Antibody Fv variants against PurS

Target, phosphoribosylformylglycinamidine synthase subunit PurS from Bdellovibrionota: MKVGVRVMPKKDVLDSQGRAVEKTLKHHGKQLLGCRVGKFIELEIDAKDKEEALRKAQEITEFVLYNPLIESYELELQE

Starting Fv: VH: QVQLVQSGAEVKKPGASVKVSCKAFGYTFTDHAMHWVRQAPGQGLEWVGWISPDGVNTNYAQKFQGRVTMTRDTSISTAYMELSRLRSDDTAVYYCARADGNLFKLDIWGQGTMVTVSS VL: DIQMTQSPSSVSASVGDRVTIACRASESISKFLNWYQQRPGKAPQLLIYAASYLQSGVPSRFSGSGSGTDFTLTINSLQPEDFATYYCQQYHKFPVTFGGGTKLEIK

Folding the sequences together gives this model.
Amino acid sequence: MKVGVRVMPKKDVLDSQGRAVEKTLKHHGKQLLGCRVGKFIELEIDAKDKEEALRKAQEITEFVLYNPLIESYELELQE
Amino acid sequence: QVQLVQSGAEVKKPGASVKVSCKAFGYTFTDHAMHWVRQAPGQGLEWVGWISPDGVNTNYAQKFQGRVTMTRDTSISTAYMELSRLRSDDTAVYYCARADGNLFKLDIWGQGTMVTVSS
Amino acid sequence: DIQMTQSPSSVSASVGDRVTIACRASESISKFLNWYQQRPGKAPQLLIYAASYLQSGVPSRFSGSGSGTDFTLTINSLQPEDFATYYCQQYHKFPVTFGGGTKLEIK
């Protein structure tokens, strides 16, 4: 089973990559309200059912995939 | 070899400021955040603050908010901690410590800098 | 702020003993906990990260366990070089906080 992990900077954290993209877009006359850049990680997990897949994905994510001080994550079950 | 080398001991009077440097060797400086941790004589470890790998984010323990500034100079692979309006209870050894990538462990520590605040 | 409470504050033990040091968080920190050893006059050294993973170069007699609010560091066969102070540290949220330390004395 595939589980997606979406990792985003917390709202109160300055996101240098998002700010750099936003600055470039504004310099070229593109208007936007903001830009935040995260990462998406696809896990392929051997699990009996969807509940087990999400549990295993959570364990992997909290071990090494995000920094809880400055990031948040969401799990997305893929098919 | 991976290491952090800190500036030498400082003796200051109350009300002064101190700036401690922490030079990094043997790793890509911009890939790692830096923490500052202090230890008063005979006491435990106390977190002072953190600066992000690119230097744009900081977070300070509340008791230091408004008195501490953390910066980094990527051209010389050096992190700095400046503490102002010093008082006698700021007497401590100040450590810099590197955060290891995604595991957020303090895996490399500097040798420490003794800061003594006395009249 | 997340308060980290270590117990005992000090312990005396003999070489070869099994020693357990406890660390309790004031709220759940999942497994976002590290353990450090500090020998007298030295900088701290990382022992255990993510509650239970042994840092490279650390002897296998050290182990960590726990999740949520209750964590333990275990030394299964105490050696003379293990005379030190041990600290737990959470990294679940800012401010990062340390336990008060446990001083291990060899009889």
């Amino acid at each position: 089973m595939k589980v997606g992990v979406r990792v985003m900077p917390k709202k109160d954290v300055l996101d240098s990559q998002g700010r750099a993209v936003e600055k470039t877009l504004k310099h070229h006359g593109k208007q936007l309200l903001g830009c935040r850049v995260g990462k998406f990680i696809e896990l392929e997990i051997d699990a009996k059912d969807k509940e087990e897949a999400l549990r295993k994905a959570q364990e992997i994510t909290e071990f090494v995939l995000y920094n809880p001080l400055i990031e948040s994550y969401e799990l997305e079950l893929q098919e | 070899q991976v290491q952090l080398v800190q500036s030498g001991a400082e003796v200051k009077k109350p009300g002064a400021s101190v700036k401690v440097s922490c030079k990094a060797f043997g790793y890509t400086f911009t890939d790692h955040a830096m923490h500052w941790v202090r230890q008063a004589p005979g006491q435990g470890l106390e977190w002072v603050g953190w600066i992000s790998p690119d230097g744009v984010n900081t977070n300070y323990a509340q008791k230091f908010q408004g008195r501490v500034t953390m910066t980094r100079d990527t051209s010389i692979s050096t992190a700095y901690m400046e503490l102002s309006r010093l008082r006698s209870d700021d007497t401590a050894v100040y450590y810099c410590a590197r955060a290891d990538g995604n595991l957020f462990k303090l895996d490399i520590w500097g040798q420490g800098t003794m800061v003594t605040v006395s009249s | 702020d997340i308060q980290m409470t270590q117990s005992p504050s000090s312990v005396s033990a003999s070489v070869g003993d099994r020693v357990t040091i406890a660390c309790r968080a004031s709220e759940s920190i999942s497994k976002f906990l590290n353990w450090y050893q500090q020998r007298p006059g030295k900088a701290p050294q990382l022992l255990i990260y993510a509650a239970s993973y042994l840092q490279s170069g650390v002897p296998s007699r050290f182990s960590g366990s726990g999740s949520g609010t209750d964590f333990t560091l275990t030394i299964n066969s105490l050696q003379p070089e293990d005379f030190a102070t041990y600290y737990c540290q959470q990294y679940h949220k800012f401010p990062v906080t340390f336990g008060g330390g446990t001083k291990l004395e060899i009889k």

The site comprised loop residues Val13 and Leu14 with helical Ser16, and a stretch running from helical Glu62 and Phe63 through the loop from Val64 to Ile70. Binder residues carry the prefix HC (heavy chain) or LC (light chain), and unprefixed residues belong to the target. Numbering is sequential along each chain.

Every structure and every effect on binding described here came from computation rather than experiment. Each variant was made from, and compared with, the best design so far, called the template.

Variant 1. The bottom line on HC Asp54 to Ile with LC Ala50 to Thr was far poorer predicted binding. In the template, HC Asp54 in CDR-H2 hydrogen-bonded to Ser16, and LC Ala50 in CDR-L2 rested against Phe63. The variant could not be placed reliably on the target. Isoleucine's lack of a polar group or threonine's extra bulk may have been responsible.

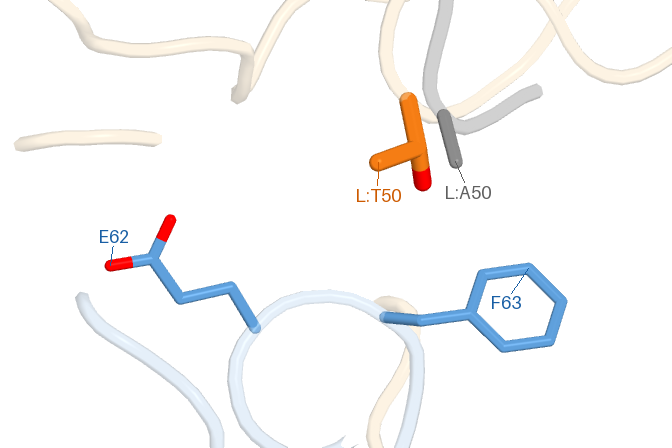
LC Ala50 to Thr beside Glu62 and Phe63, with the old side chain gray, the new one orange and target residues blue. Only one of the repeated predictions is pictured each time, with dashes for its possible hydrogen bonds; some don't hold up in repeat predictions, and the text doesn't count them.

Variant 2. On a quick pass, HC Asn57 to Asp with LC Lys93 to Gly seemed to hurt predicted binding badly. HC Asn57 in CDR-H2 had lain against Val13 and Leu14 and hydrogen-bonded to the Leu14 backbone, whereas LC Lys93 only grazed Leu69. No dependable complex emerged. Aspartate adds charge and lacks the amide's hydrogen-bond donor, though glycine could also have loosened CDR-L3.

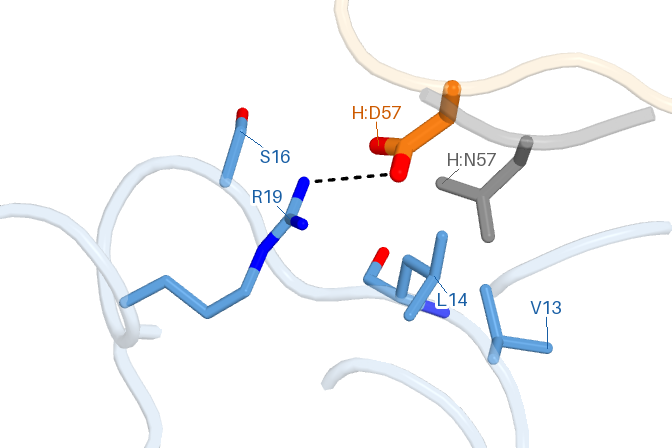
HC Asn57 to Asp near Val13, Leu14, Ser16 and Arg19.

Variant 3. Next came LC Tyr53 to Arg with LC His92 to Lys. Relative to the template, predicted affinity was about unchanged. Arginine kept the tyrosine's contact with Phe63, plausibly because it too can lie along an aromatic ring. Lysine, like histidine, only brushed Pro68 and Leu69. HC Asn57 lost its contact with Val13, and the template was retained.

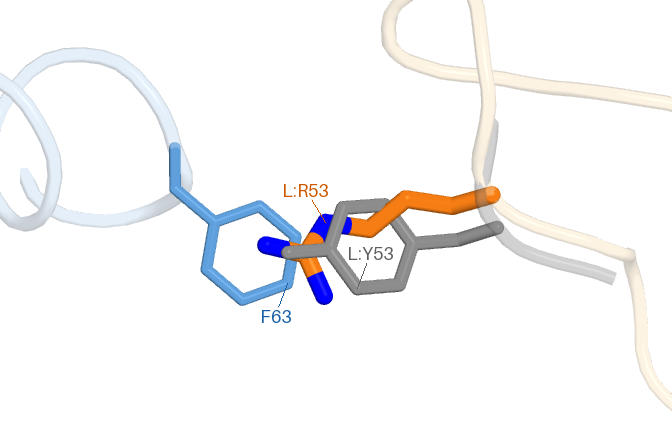
LC Tyr53 to Arg beside Phe63.

Variant 4. Applied to the template, LC Ser30 to Leu with LC Tyr49 to Leu was predicted to be roughly neutral for binding. In CDR-L1, the serine's hydrogen bond to Glu62 gave way to a glancing contact, while framework LC Leu49 settled against Phe63, which the tyrosine had scarcely reached. HC Asn57 again lost Val13. Gains and losses may have cancelled, and neither mutation was kept.

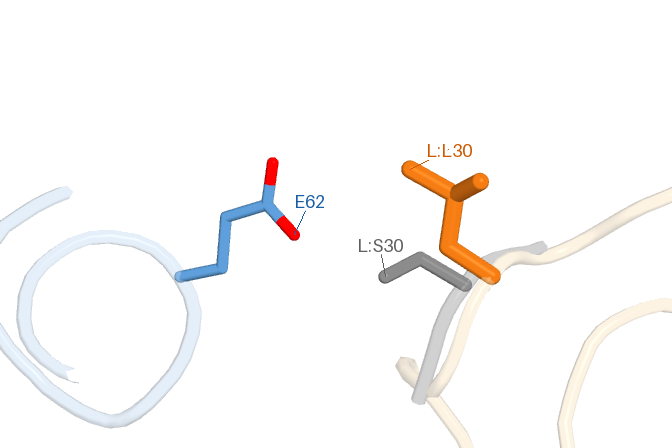
LC Ser30 to Leu beside Glu62.

Variant 5. With HC Phe104 to Tyr and LC Phe32 to Trp, the Fv was expected to bind far worse. HC Phe104 in CDR-H3 had touched Asn67, and LC Phe32 in CDR-L1 had sat among Glu62, Tyr66 and Pro68. Both replacements were larger aromatics, so crowding was plausible, but there was no trustworthy structure in which to check.

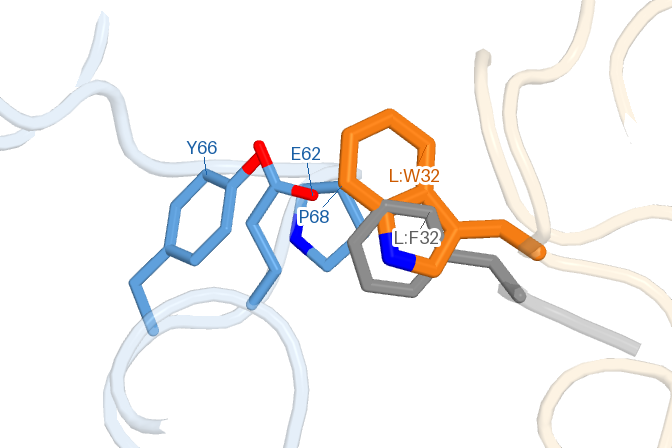
LC Phe32 to Trp among Glu62, Tyr66 and Pro68.

Variant 6. The net result of HC Leu103 to Ala with LC Phe32 to His was improved predicted binding, and this became the template. Histidine kept a ring against Tyr66 and Pro68 while hydrogen-bonding to the backbone and side chain of Glu62, which a phenyl ring cannot do. Alanine gave up the leucine's contacts with Phe63 and Val64, but neighboring HC Asn102 gained a hydrogen bond to the Val64 backbone and contact with Tyr66. The new interactions probably outweighed the lost packing.

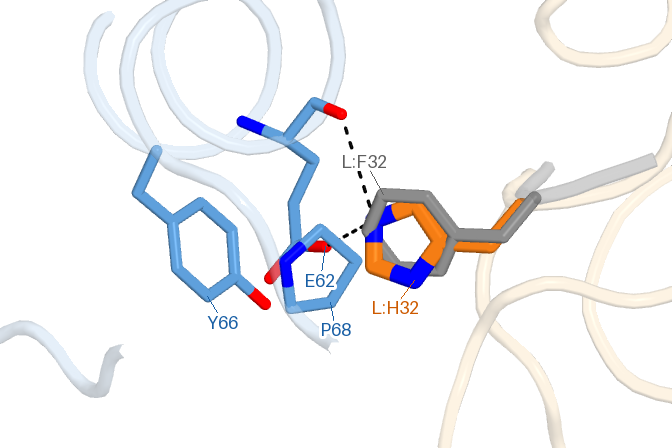
LC Phe32 to His among Glu62, Tyr66 and Pro68.

Variant 7. At a glance, HC Ser52 to Gly with LC Phe94 to Ala appeared to damage modelled binding severely. HC Ser52 had made no lasting target contact, whereas LC Phe94 in CDR-L3 had covered Leu69 and Ile70. The variant's position on the target was uncertain. Removing the ring from this hydrophobic patch was the likelier cause, although glycine might have unsettled CDR-H2.

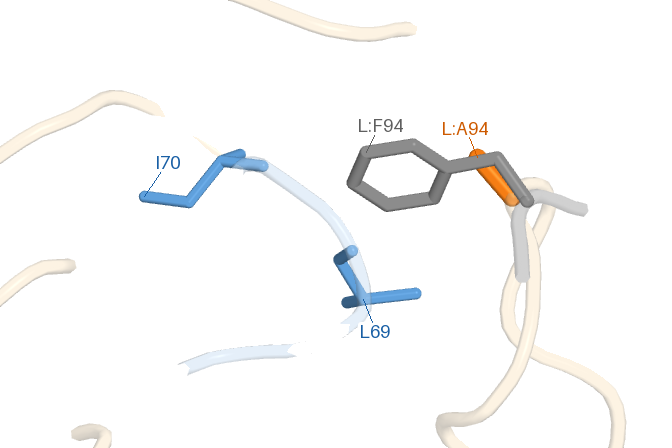
LC Phe94 to Ala beside Leu69 and Ile70.

Variant 8. LC Tyr53 to Arg was paired with LC Phe94 to Thr. Compared with the template, predicted affinity was sharply lowered, and no reliable binding mode was found. The arginine had preserved contact with Phe63 in variant 3, so suspicion fell on threonine, which was probably too short and polar to replace the ring over Leu69 and Ile70.

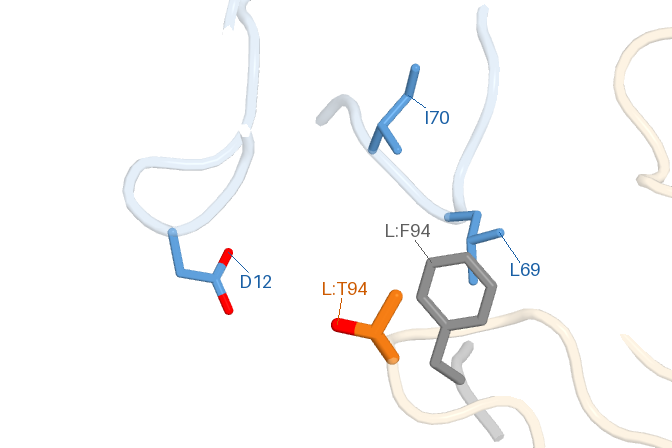
LC Phe94 to Thr near Asp12, Leu69 and Ile70.

Variant 9. Introduced together, LC His32 to Lys and LC Phe94 to Thr were predicted to be highly detrimental to binding. Lysine might have paired with Glu62, but the mutations removed both the ring against Tyr66 and Pro68 and the ring against Leu69 and Ile70. No credible complex resulted, and their effects could not be separated.

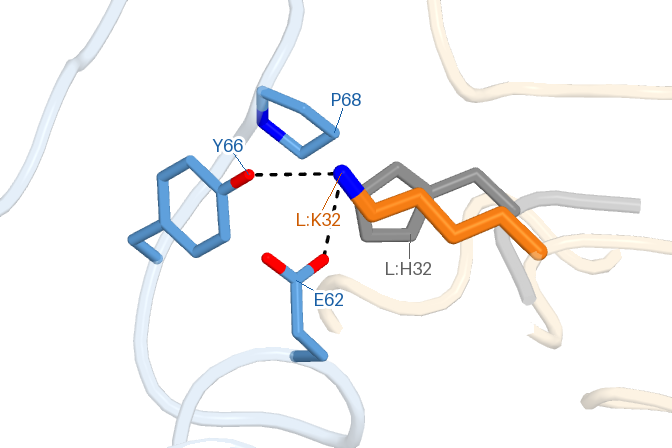
LC His32 to Lys among Glu62, Tyr66 and Pro68.

Variant 10. Once HC Val56 to Pro and LC Tyr49 to Asp were made, the Fv was expected to bind worse. Proline maintained the valine's contact with Leu14. Aspartate lost the tyrosine's faint touch on Phe63, and HC Asn102 no longer leaned on Tyr66. A charge near Phe63 may have been unwelcome, or proline may have strained CDR-H2.

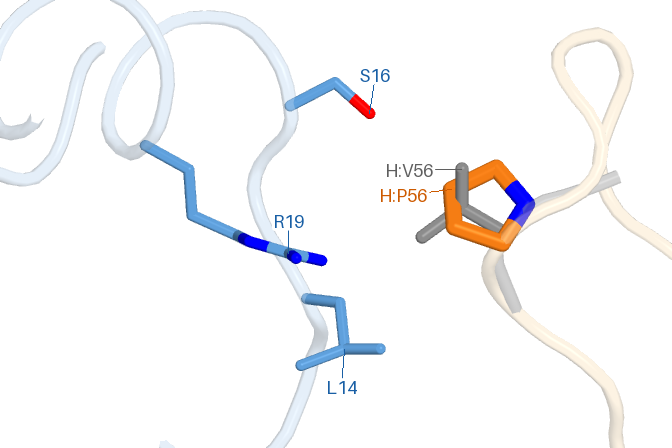
HC Val56 to Pro near Leu14, Ser16 and Arg19.

Variant 11. The verdict on LC Ser30 to Gly with LC Phe94 to Tyr was much poorer computed binding. Glycine removed the hydroxyl that had bonded to Glu62, and tyrosine added one to the ring facing Leu69 and Ile70. The new contacts could not be established. Since variant 4 had tolerated losing the serine's bond, a poor fit for tyrosine seemed likelier, though added loop flexibility remained possible.

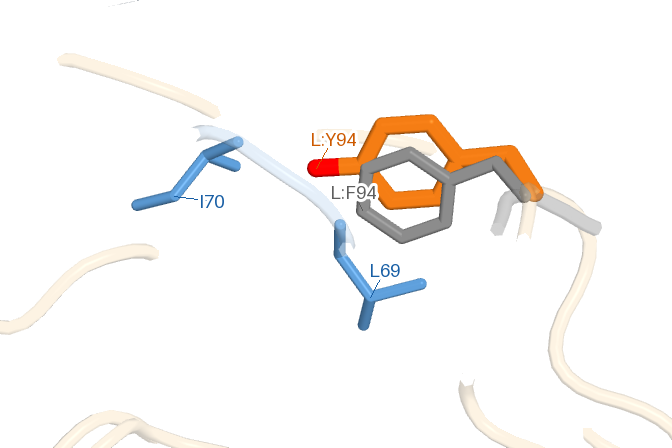
LC Phe94 to Tyr beside Leu69 and Ile70.

Variant 12. In brief, HC Asn57 to Val with HC Ala103 to His seemed to weaken predicted binding greatly. Valine's side chain could not reproduce the asparagine's hydrogen bond to the Leu14 backbone, and histidine put a polar ring where alanine had made no stable contact. The Fv found no convincing placement, and either mutation could have been the cause.

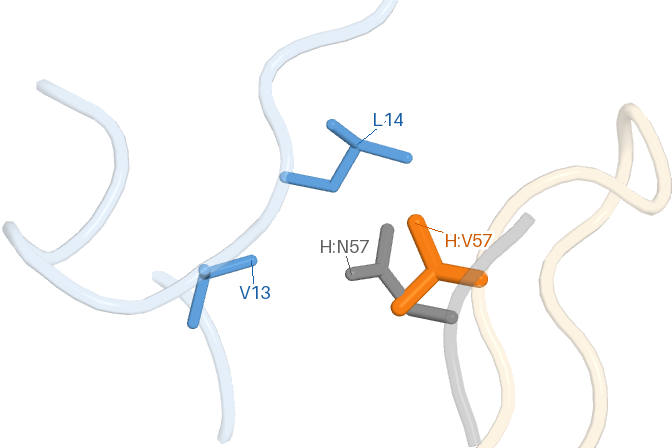
HC Asn57 to Val beside Val13 and Leu14.

Variant 13. Here the mutations were HC Asn102 to Arg and HC Phe104 to Leu. Relative to the template, predicted affinity was raised, and both were carried forward. Arginine gave up the asparagine's hydrogen bond to the Val64 backbone and its contacts with Tyr66 and Asn67. It instead formed a salt bridge with Glu71 and lay against Val64 and Lys39, despite the lysine's like charge. HC Phe104 had no persistent contact in the template, whereas leucine met Asn67, Pro68 and Leu69, perhaps fitting this loop more easily than a rigid ring.

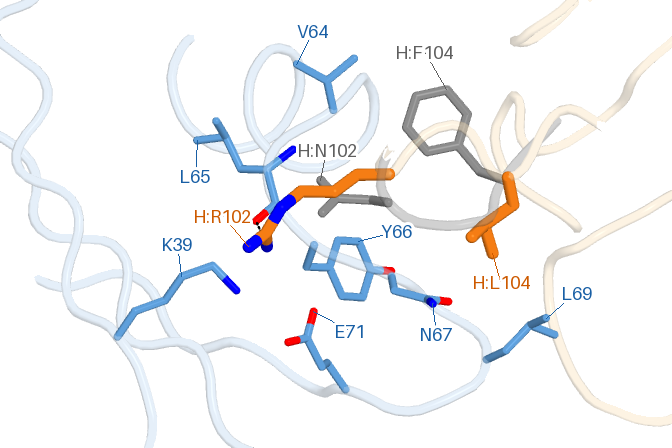
HC Asn102 to Arg and HC Phe104 to Leu, with target residues including Lys39, Val64, Asn67, Leu69 and Glu71.

Variant 14. Applied to this template, HC Ala103 to Leu with HC Leu104 to Gln was predicted to benefit binding, and both were adopted. Restoring HC Leu103 recovered hydrophobic packing with Phe63 and Val64. Glutamine stayed against Asn67, a reasonable polar neighbor, but let go of Pro68 and Leu69. The recovered packing offered a plausible explanation, although neither mutation was tested alone.

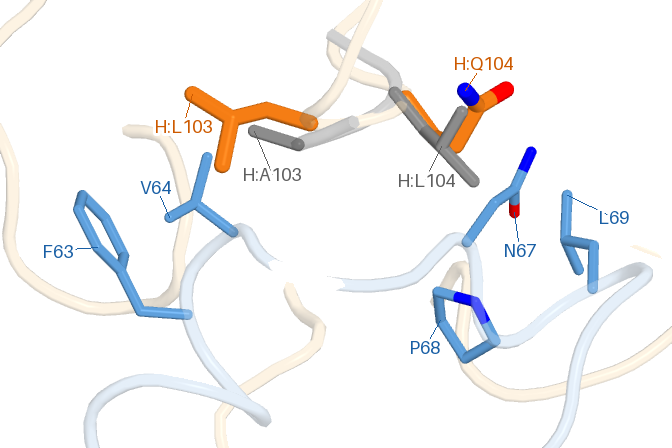
HC Ala103 to Leu and HC Leu104 to Gln near Phe63, Val64, Asn67, Pro68 and Leu69.

Variant 15. With LC His32 to Phe and LC Phe94 to Thr, the Fv was expected to bind much worse, and no reliable complex was obtained. Phenylalanine could not supply the histidine's hydrogen bonds to Glu62, but the starting Fv had accommodated it. The size of the drop therefore pointed more toward the loss of the ring over Leu69 and Ile70.

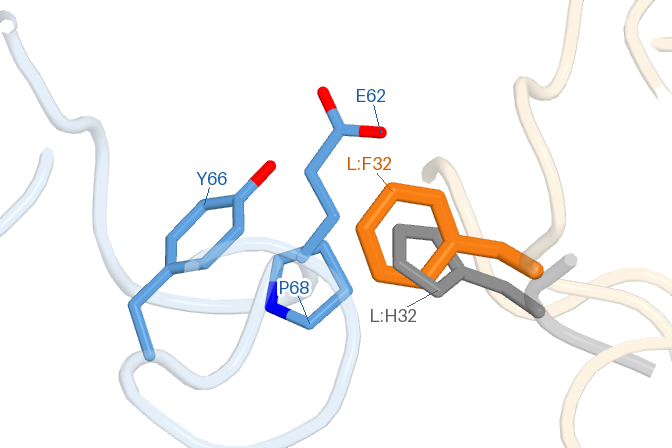
LC His32 to Phe among Glu62, Tyr66 and Pro68.

Variant 16. The bottom line on HC Asp54 to Asn with LC Tyr91 to Met was essentially unaffected predicted binding, so the template stood. The aspartate's hydrogen bond to Ser16 faded to a light touch. Methionine in CDR-L3 only skimmed Pro68 and Leu69, where tyrosine had pressed against Pro68. HC Gln104 gained contact with Pro68, possibly compensating, while HC Arg102 lost Val64.

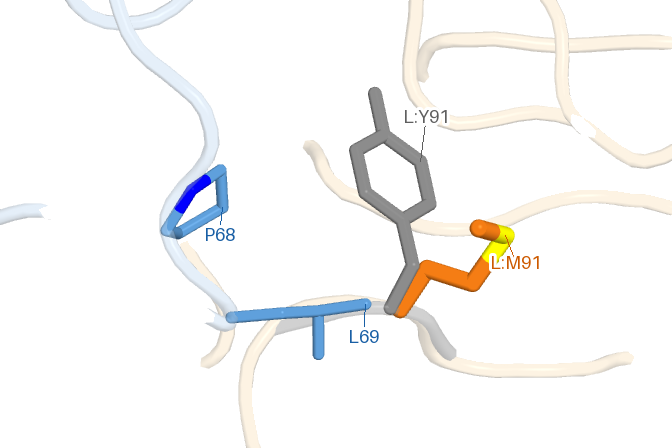
LC Tyr91 to Met beside Pro68 and Leu69.

The best design overall was variant 14: VH: QVQLVQSGAEVKKPGASVKVSCKAFGYTFTDHAMHWVRQAPGQGLEWVGWISPDGVNTNYAQKFQGRVTMTRDTSISTAYMELSRLRSDDTAVYYCARADGRLQKLDIWGQGTMVTVSS VL: DIQMTQSPSSVSASVGDRVTIACRASESISKHLNWYQQRPGKAPQLLIYAASYLQSGVPSRFSGSGSGTDFTLTINSLQPEDFATYYCQQYHKFPVTFGGGTKLEIK

It differed from the start by HC Asn102 to Arg, HC Phe104 to Gln and LC Phe32 to His. It was predicted to bind far better than the starting Fv, with moderate confidence in the modelled interface.

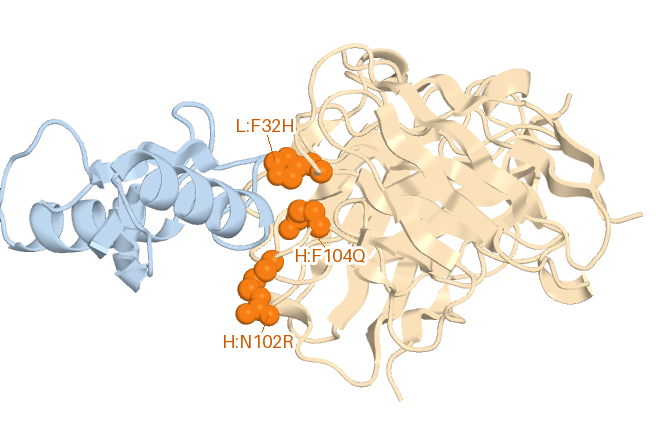
The final complex, with the target pale blue, the binder pale orange and side chains that differ from the start as orange spheres.

Against this target, the predictions favored phenylalanine at LC 94, covering Leu69 and Ile70 alongside HC Trp50 and LC Val96. At LC 32 they favored histidine, a compact ring able to pack with Tyr66 and Pro68 while hydrogen-bonding to Glu62. At HC 57 they favored asparagine, whose amide reached the Leu14 backbone. The preferred CDR-H3 combined hydrophobic HC Leu103 on Phe63 and Val64, flexible HC Gln104 by Asn67, and long HC Arg102 against Val64. The arginine's salt bridge to Glu71 was not among the final contacts. There appeared to be more latitude for leucine at LC 30 and 49, arginine at LC 53, methionine at LC 91, lysine at LC 92 and asparagine at HC 54.

Because the mutations came in pairs, these preferences remained inferences. The predictions argued most consistently against alanine, threonine or tyrosine at LC 94, and more tentatively against aspartate or valine at HC 57 and tryptophan or lysine at LC 32. Overall, they favored keeping the target's hydrophobic residues covered and placing polar groups where Glu62 and the Leu14 backbone could bond to them.